# Mutating a helical minibinder against a MerR family regulator

The starting design was an 81-residue helical minibinder with no well-defined place on its target, a MerR family transcriptional regulator from Gammaproteobacteria (possibly just one domain of it). All structures and binding outcomes here were computed, not measured.

Target sequence: MRTSELAQQAQVSPETVRYYTRSGLLVASRNTSNGYREYGYQALTRLRFIRKARQIGFSLKEITEILEYENQANSPCYRVKELLSLKIPETQQQIAELQRHLVSMQNTLQSWSNQAESTPDGHSICRLIEQWSEPDAQEED

Starting binder: NRLERELKFLDREADFLADLFDMAEDRKKKSEKQLKNAGGETAEFLRALIRFLQKIINFLDRRIRSVFRRYKRVERAIAAQ

This is the structural model for those sequences.
């Protein structure tokens, strides 16, 4: 398969195929008669795996690690489960951080509802932002 | 080891040329699809672009084949050591 055919079958852009080849995630061979780059069906399987792993939320670094387990004749499924089990609490922490940020934004907006809007006078842009202070660590929600 | 370094250089050059070839083919195919529904000045522009891209494709094909012939000569020379 040439680059464009592989891309079509894996439902990715040809640019993505070229990028993964340069990065070492896909292996191409050269046609022995003309020197053009060609991909086997193992490249299609690998590309479909990478696409699905990216959709789940794995980084290319993590995907590279998973694929290295395959090369070592180890079960990549064990490493996939292990990485996902680590990503879940990381994601939960990110959600908690975003929820705290949302509460801070709601509180800030409410505090601003008690103030008259500022009118530009050449000395300030918006006093709501200029007078805003980051909450102290002891007052974090 | 000069021959092994030359082989690696030729391999990288072939990959670079193949990337350019694939990009030119992709752009030509997209332009051909656009031409099916184009008229007037847009169609004339697309026809000119397609002709230009074909010249680039032909040049890159010659370069790839030349680099690959040199690659095989170096490969054989390494095997003869």
């Amino acid at each position: 398969m040439r680059t464009s055919e592989l891309a079509q079958q894996a439902q990715v852009s040809p640019e993505t195929v070229r990028y993964y080849t340069r990065s070492g995630l896909l292996v191409a061979s050269r046609n022995t008669s003309n020197g053009y780059r060609e991909y086997g069906y193992q490249a299609l399987t690998r590309l479909r795996f990478i696409r699905k792993a990216r959709q789940i939320g794995f980084s290319l670094k993590e995907i590279t690690e998973i694929l290295e387990y395959e090369n070592q004749a180890n079960s990549p499924c064990y490493r996939v489960k292990e990485l996902l089990s680590l990503k879940i609490p990381e994601t939960q922490q990110q959600i908690a951080e975003l929820q705290r940020h949302l509460v801070s934004m709601q509180n800030t907006l409410q505090s601003w509802s008690n103030q008259a809007e500022s009118t530009p006078d050449g000395h300030s842009i918006c006093r709501l932002i200029e007078q805003w202070s980051e909450p102290d660590a002891q007052e974090e929600d | 080891n000069r021959l092994e370094r030359e082989l690696k250089f030729l391999d990288r050059e072939a990959d670079f040329l193949a990337d350019l070839f694939d990009m030119a083919e992709d752009r030509k195919k997209k332009s051909e699809k656009q031409l099916k529904n184009a008229g007037g000045e847009t169609a004339e522009f697309l026809r000119a672009l397609i002709r230009f891209l074909q010249k680039i494709i032909n040049f890159l094909d010659r370069r790839i084949r030349s680099v690959f012939r040199r690659y095989k000569r170096v490969e054989r020379a390494i095997a003869a050591q």

## F9Y

Carrying F9Y, the binder was predicted to bind like the starting design, which remained the running best. The mutation added a hydroxyl to an aromatic ring in the binder's first helix, but neither version settled on the target.

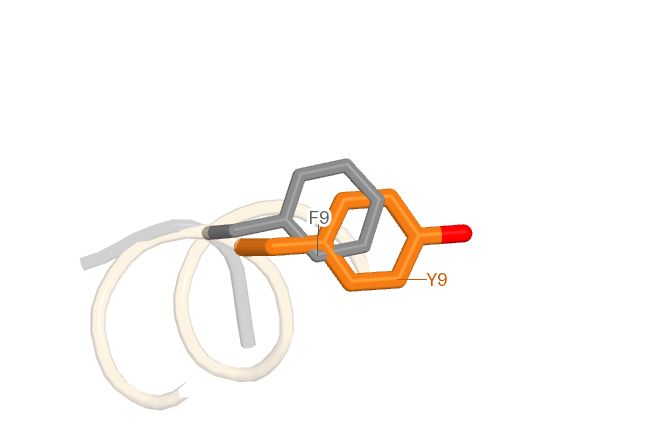
F9Y, with the old side chain gray and the new one orange; target residues, blue in these close-ups, are too distant to appear. Each close-up shows one of several predicted models, with close polar atoms joined by dashes; a bond that most other predictions lack is treated as absent in the text.

## D15Q

When D15Q was introduced, predicted binding declined. It replaced a short acid in the first helix with a longer, neutral amide. With both placements uncertain, no particular contact could be blamed.

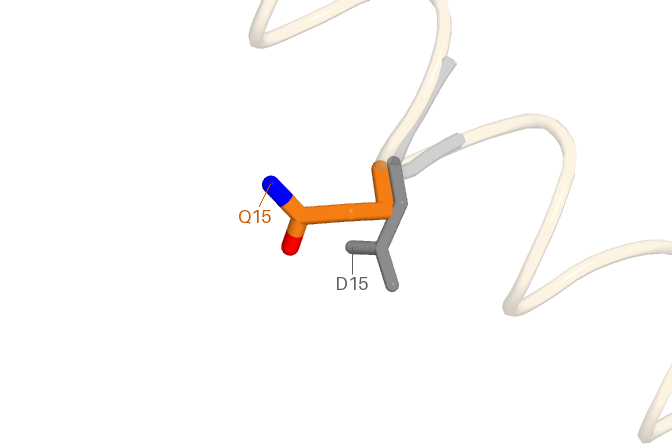
D15Q, with the old binder laid onto the new pose and no target residue near enough to draw.

## D15K/D22E

With D15K/D22E, the binder's modelled hold loosened. One mutation reversed a charge in the first helix, and the other lengthened an acid two turns along. The pose stayed unresolved, and their effects could not be separated.

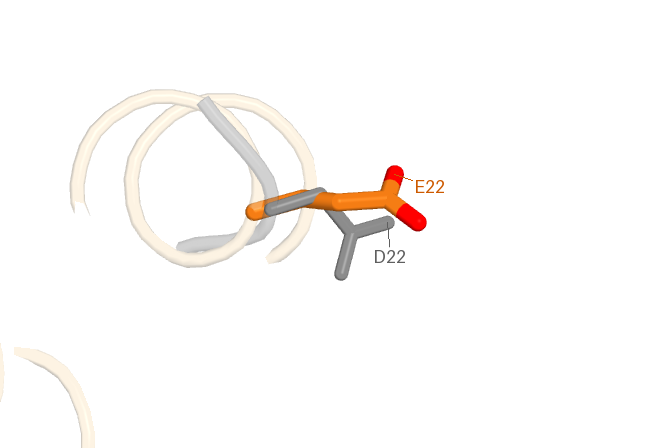
D22E, with the old binder laid onto the new pose and no target residue within range.

## D15T/F68W

The D15T/F68W variant was predicted to bind worse than the running best. It removed the charge at binder position 15 and enlarged an aromatic side chain in the second helix. Again, there was no dependable interface to interpret.

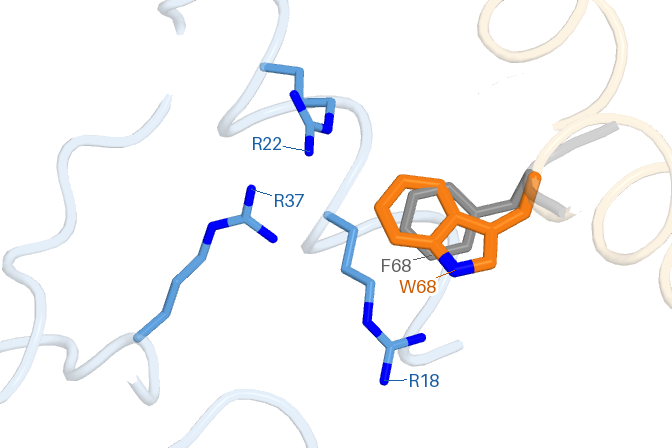
F68W near target Arg18, Arg22 and Arg37, with the old binder laid onto the new pose.

## A14L

When A14L went in, predicted binding held steady. The larger hydrophobic side chain in the first helix left the binder's position undefined, and the mutation was not kept.

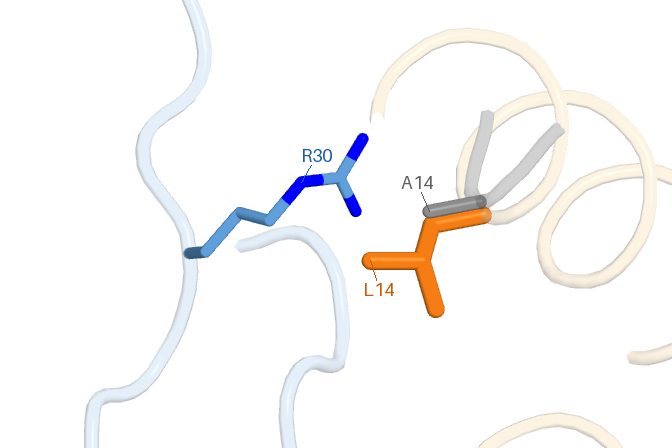
A14L beside target Arg30.

## D15N

With D15N, the computed hold weakened, and the pose remained uncertain. Asparagine is nearly aspartate's shape but lacks its charge. Every variant replacing binder Asp15 had fared worse, suggesting that the negative charge mattered.

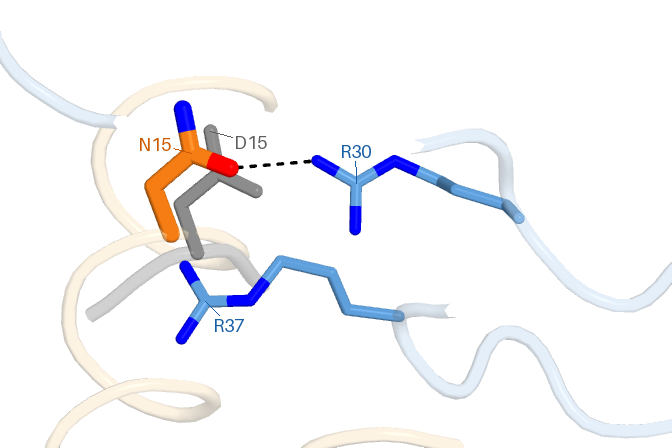
D15N with target Arg30 and Arg37.

## D22E/F68W

Carrying D22E/F68W, the binder was predicted to bind better, and it became the running best.

A defined pose emerged. Binder Glu22 formed salt bridges with target Arg18 and Arg37 and a hydrogen bond with Thr3, perhaps helped by glutamate's extra reach. Binder Trp68 lay against target Arg30, Thr32, Asn34 and Gly35 and hydrogen-bonded to the Thr32 backbone. Tryptophan offers both a broad face and a hydrogen-bond donor, which phenylalanine lacks.

Neither mutation was tested alone, so they share the credit. Each had appeared in a poorer variant, but always alongside the loss of binder Asp15.

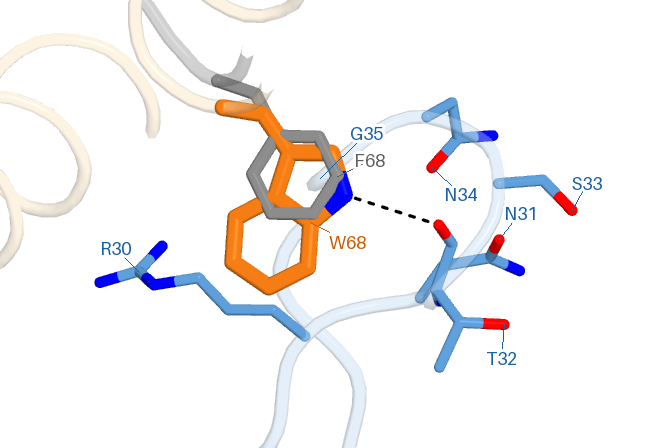
F68W with the target stretch from Arg30 to Gly35.

## D19S

When D19S was introduced into the new running best, predicted binding fell sharply. Binder Asp19 had rested against target Arg18 and formed salt bridges with Arg22 and Arg37. Neutral serine cannot balance that cluster of positive charge, which probably explains why the defined pose disappeared.

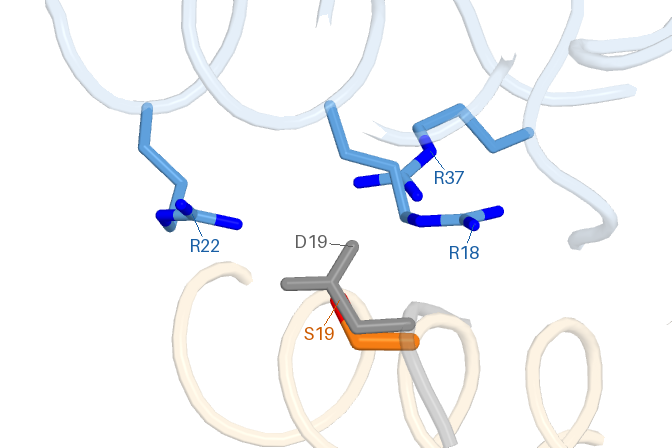
D19S with target Arg18, Arg22 and Arg37, the variant laid onto the earlier design's pose.

## I64F

With I64F, the modelled hold loosened greatly. Ile64, in the binder's second helix, had nestled against target Tyr36, whereas the variant had no reliable placement. Both side chains are hydrophobic, so the ring's size or shape was the likelier problem.

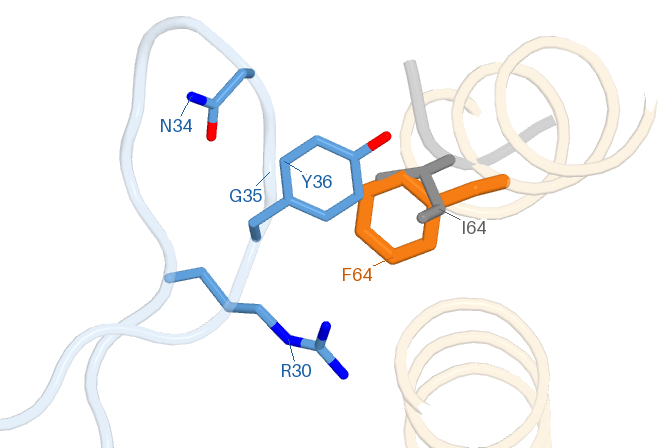
I64F with target Arg30, Asn34, Gly35 and Tyr36.

## A18S

Carrying A18S, the binder was predicted to bind far better, and this variant took over as the running best. Ala18 in the first helix had simply leaned on target Arg37. Serine kept that contact and added a hydrogen bond to target Arg30, apparently supplying a polar partner with little extra bulk.

Nearby contacts shifted too. The binder's Ala14 backbone gained a hydrogen bond to target Arg30, its Asp15 bridged to target Arg37, and its Glu22 settled against target Thr3. Meanwhile, binder Asp11 let go of target Arg30, and binder Trp68 lost touch with target Asn34.

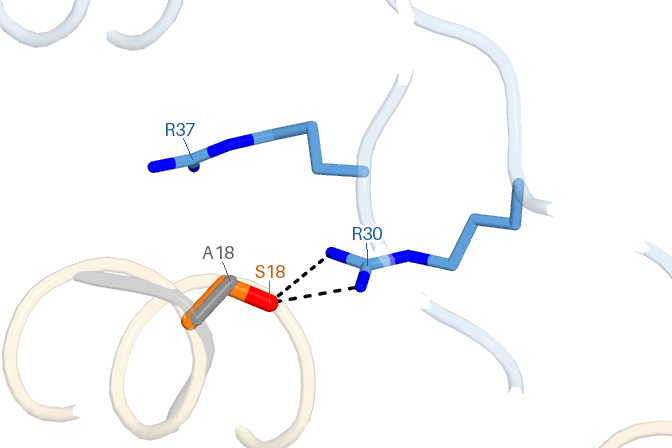
A18S with target Arg30 and Arg37.

## A14E/I64H

When A14E/I64H was introduced, predicted binding dropped steeply and the pose became uncertain. Binder Ala14 had bonded to target Arg30 through its backbone, and binder Ile64 now sat against target Gly35. Histidine may have fitted poorly there, as phenylalanine seemed to, but the new glutamate could also have contributed.

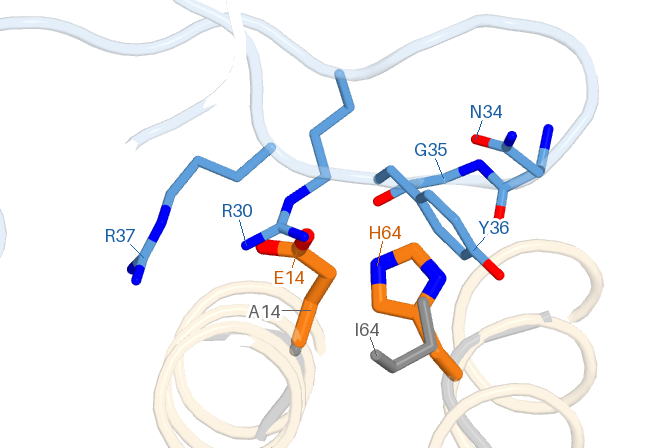
A14E/I64H with target Arg30 and Asn34 through Arg37, the variant laid onto the earlier design's pose.

## A14D/F21Q/E25R/R65Q

With A14D/F21Q/E25R/R65Q, the computed hold was much weaker, and no clear pose survived. All four binder positions had touched the target: Ala14 at Arg30, Phe21 at Tyr36, Glu25 at Arg2 and Arg65 at Asn34. Turning the Glu25 salt bridge into a meeting of two arginines looked unfavorable, though no single mutation could be held responsible.

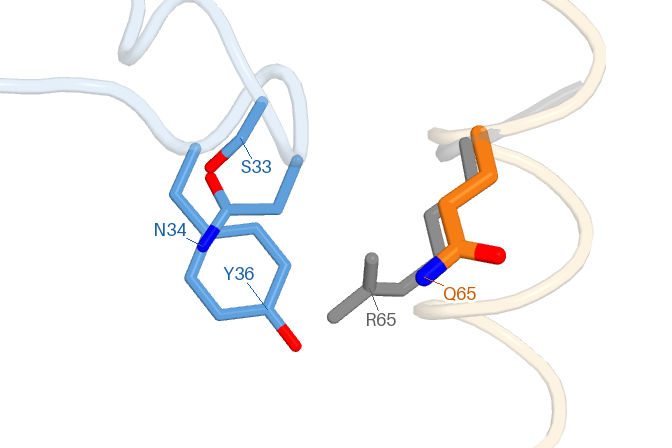
R65Q with target Ser33, Asn34 and Tyr36, the variant laid onto the earlier design's pose.

## S18E/E22Q/R27L/S31A

The S18E/E22Q/R27L/S31A variant was predicted to bind far worse, with no settled position. Binder Arg27 and Ser31 had made no lasting target contacts, so suspicion fell on the other two mutations. Glutamate may have been too large for binder Ser18's spot by target Arg30 and Arg37, while glutamine removed the charge behind binder Glu22's bridges to target Arg18 and Arg37.

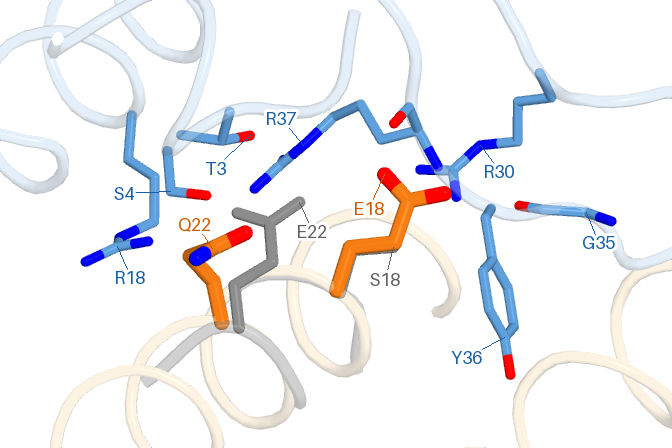
S18E/E22Q near target Thr3, Arg18, Arg30 and Arg37, the variant laid onto the earlier design's pose.

## D19R

When D19R went in, predicted binding declined severely. The binder moved to a different pose, where its Arg19 only grazed target Arg54 and Gln55. Target Arg18, Arg22 and Arg37, which had surrounded the aspartate, would likely repel another arginine. Together with D19S, this pointed to a need for an acid here.

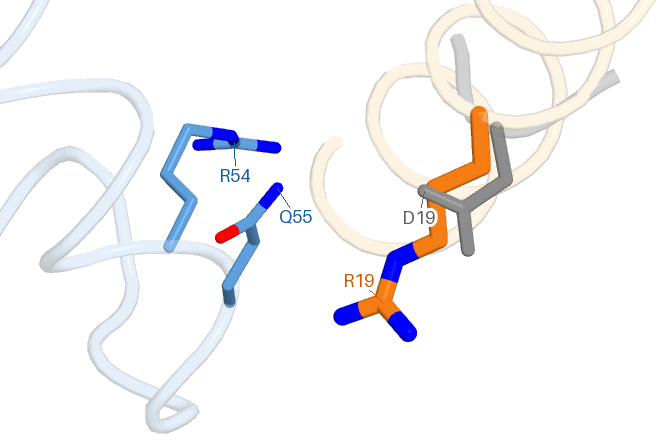
D19R with target Arg54 and Gln55, the old binder laid onto the new pose.

## S18W/K72E

With S18W/K72E, the modelled hold slackened drastically and the placement became unreliable. Binder Ser18 had hydrogen-bonded to target Arg30, and binder Lys72 to the backbone of target Thr32. Tryptophan may have crowded the first site, while glutamate cannot donate a hydrogen bond as lysine does. Either could account for the loss.

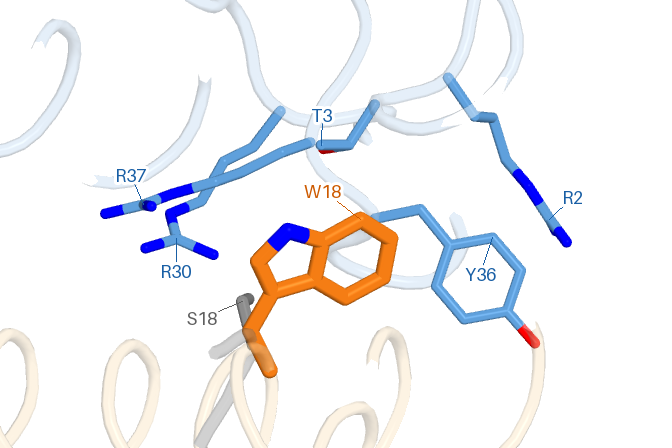
S18W with target Arg2, Thr3, Arg30, Tyr36 and Arg37.

## F21M/E25V

Carrying F21M/E25V, the binder was predicted to bind far worse. Its Met21 merely brushed target Tyr36, where phenylalanine had made solid contact, and its Val25 gave up the salt bridge to target Arg2.

Elsewhere, binder Asp26 lost its bridge to target Arg18, and binder Arg65 left target Asn34 as binder Trp68 regained it. Weaker packing and lost charge pairs may both have mattered.

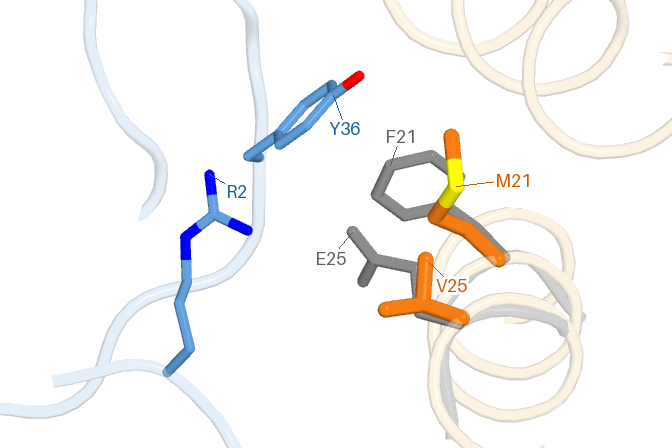
F21M/E25V with target Arg2 and Tyr36.

## D19S/E22A

When D19S/E22A was introduced, predicted binding fell heavily and the pose dissolved. The pair removed the binder's salt bridges from these positions to target Arg18, Arg22 and Arg37, along with its hydrogen bond to target Thr3. D19S alone had been very costly on an earlier design, so the effect of E22A remained unclear.

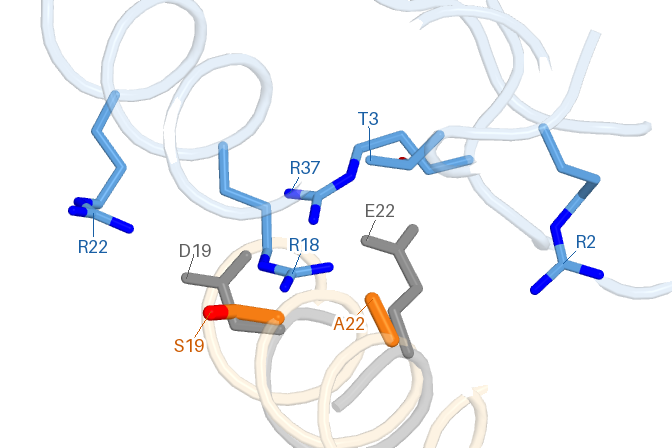
D19S/E22A with target Arg2, Thr3, Arg18, Arg22 and Arg37, the variant laid onto the earlier design's pose.

## F21L

With F21L, the predicted hold was essentially unchanged, and the running best kept phenylalanine. Binder Leu21 still pressed against target Tyr36, and binder Trp68 picked up target Asn34. Hydrophobic contact with the tyrosine apparently did not require an aromatic ring.

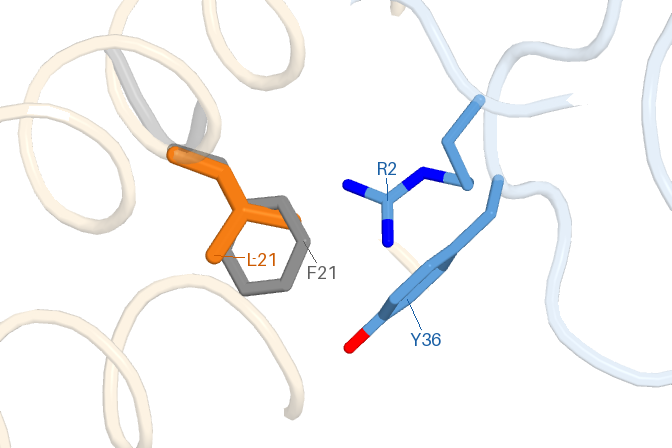
F21L with target Arg2 and Tyr36.

## D11S/A14L/M23E/D26E

Carrying D11S/A14L/M23E/D26E, the binder was predicted to bind better and became the running best. Its Glu26 kept the salt bridge to target Arg18, added contact with target Pro14, and no longer showed aspartate's close approach to the like-charged target Glu15.

The other changes offered less explanation. Binder position 11 had no persistent contact before or after, and Leu14 only skimmed target Arg30, where alanine had made a backbone hydrogen bond. Binder Glu23, replacing a methionine that grazed target Arg18, came near target Glu15, a possible repulsion.

Binder Asp15 now bridged to target Arg30 instead of Arg37. Binder Trp68 regained target Asn34 but lost a hydrogen bond to the target's Asn31 backbone. D26E is a plausible contributor, but the gain belongs to the group.

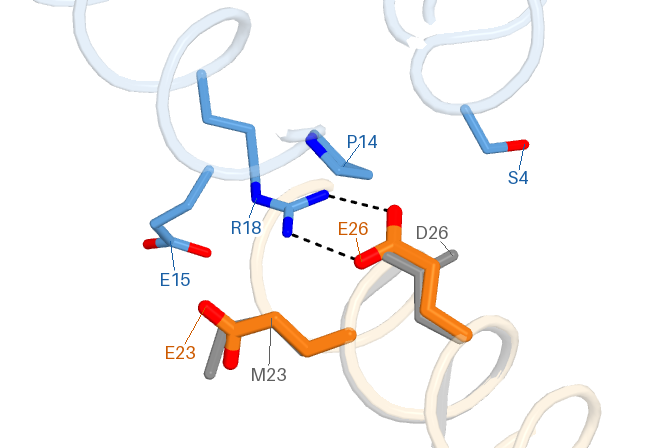
M23E/D26E with target Ser4, Pro14, Glu15 and Arg18.

## The overall best: D11S/A14L/A18S/D22E/M23E/D26E/F68W

This design had a confidently modelled interface and was predicted to bind far better than the start.

Final binder: NRLERELKFLSRELDFLSDLFEEAEERKKKSEKQLKNAGGETAEFLRALIRFLQKIINFLDRRIRSVWRRYKRVERAIAAQ

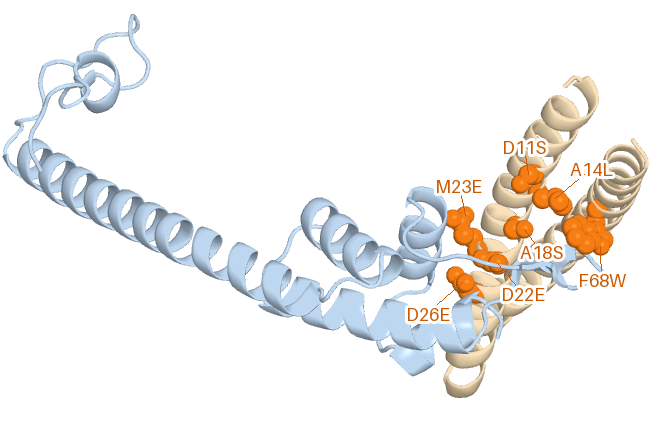
The whole final complex, with the target pale blue, the binder pale orange and side chains that differ from the start as orange spheres.

## What this target wants

The predictions favor an acidic first helix facing the target's arginines. Binder Asp15 paired with target Arg30, Asp19 with Arg22 and Arg37, Glu22 with Arg18 and Arg37, Glu25 with Arg2, and Glu26 with Arg18. Single mutations support the acids at 15 and 19 most directly. Among these charges, they favor a small polar serine at binder position 18 to bond with target Arg30, and phenylalanine or leucine at binder position 21 against target Tyr36.

On the second helix, the favored design placed Ile64 against target Gly35 and Tyr36, and Trp68 across target Arg30 and the Thr32–Gly35 turn. Binder Asp61 hydrogen-bonded to target Tyr36, and binder Arg65 rested on target Asn34.

The predictions argue against removing the negative charge at binder positions 15 or 19, or putting a ring at 64. Large side chains at 18, acids at 14 and loss of the acids at 22 or 25 also look risky, although those were only tested alongside other mutations.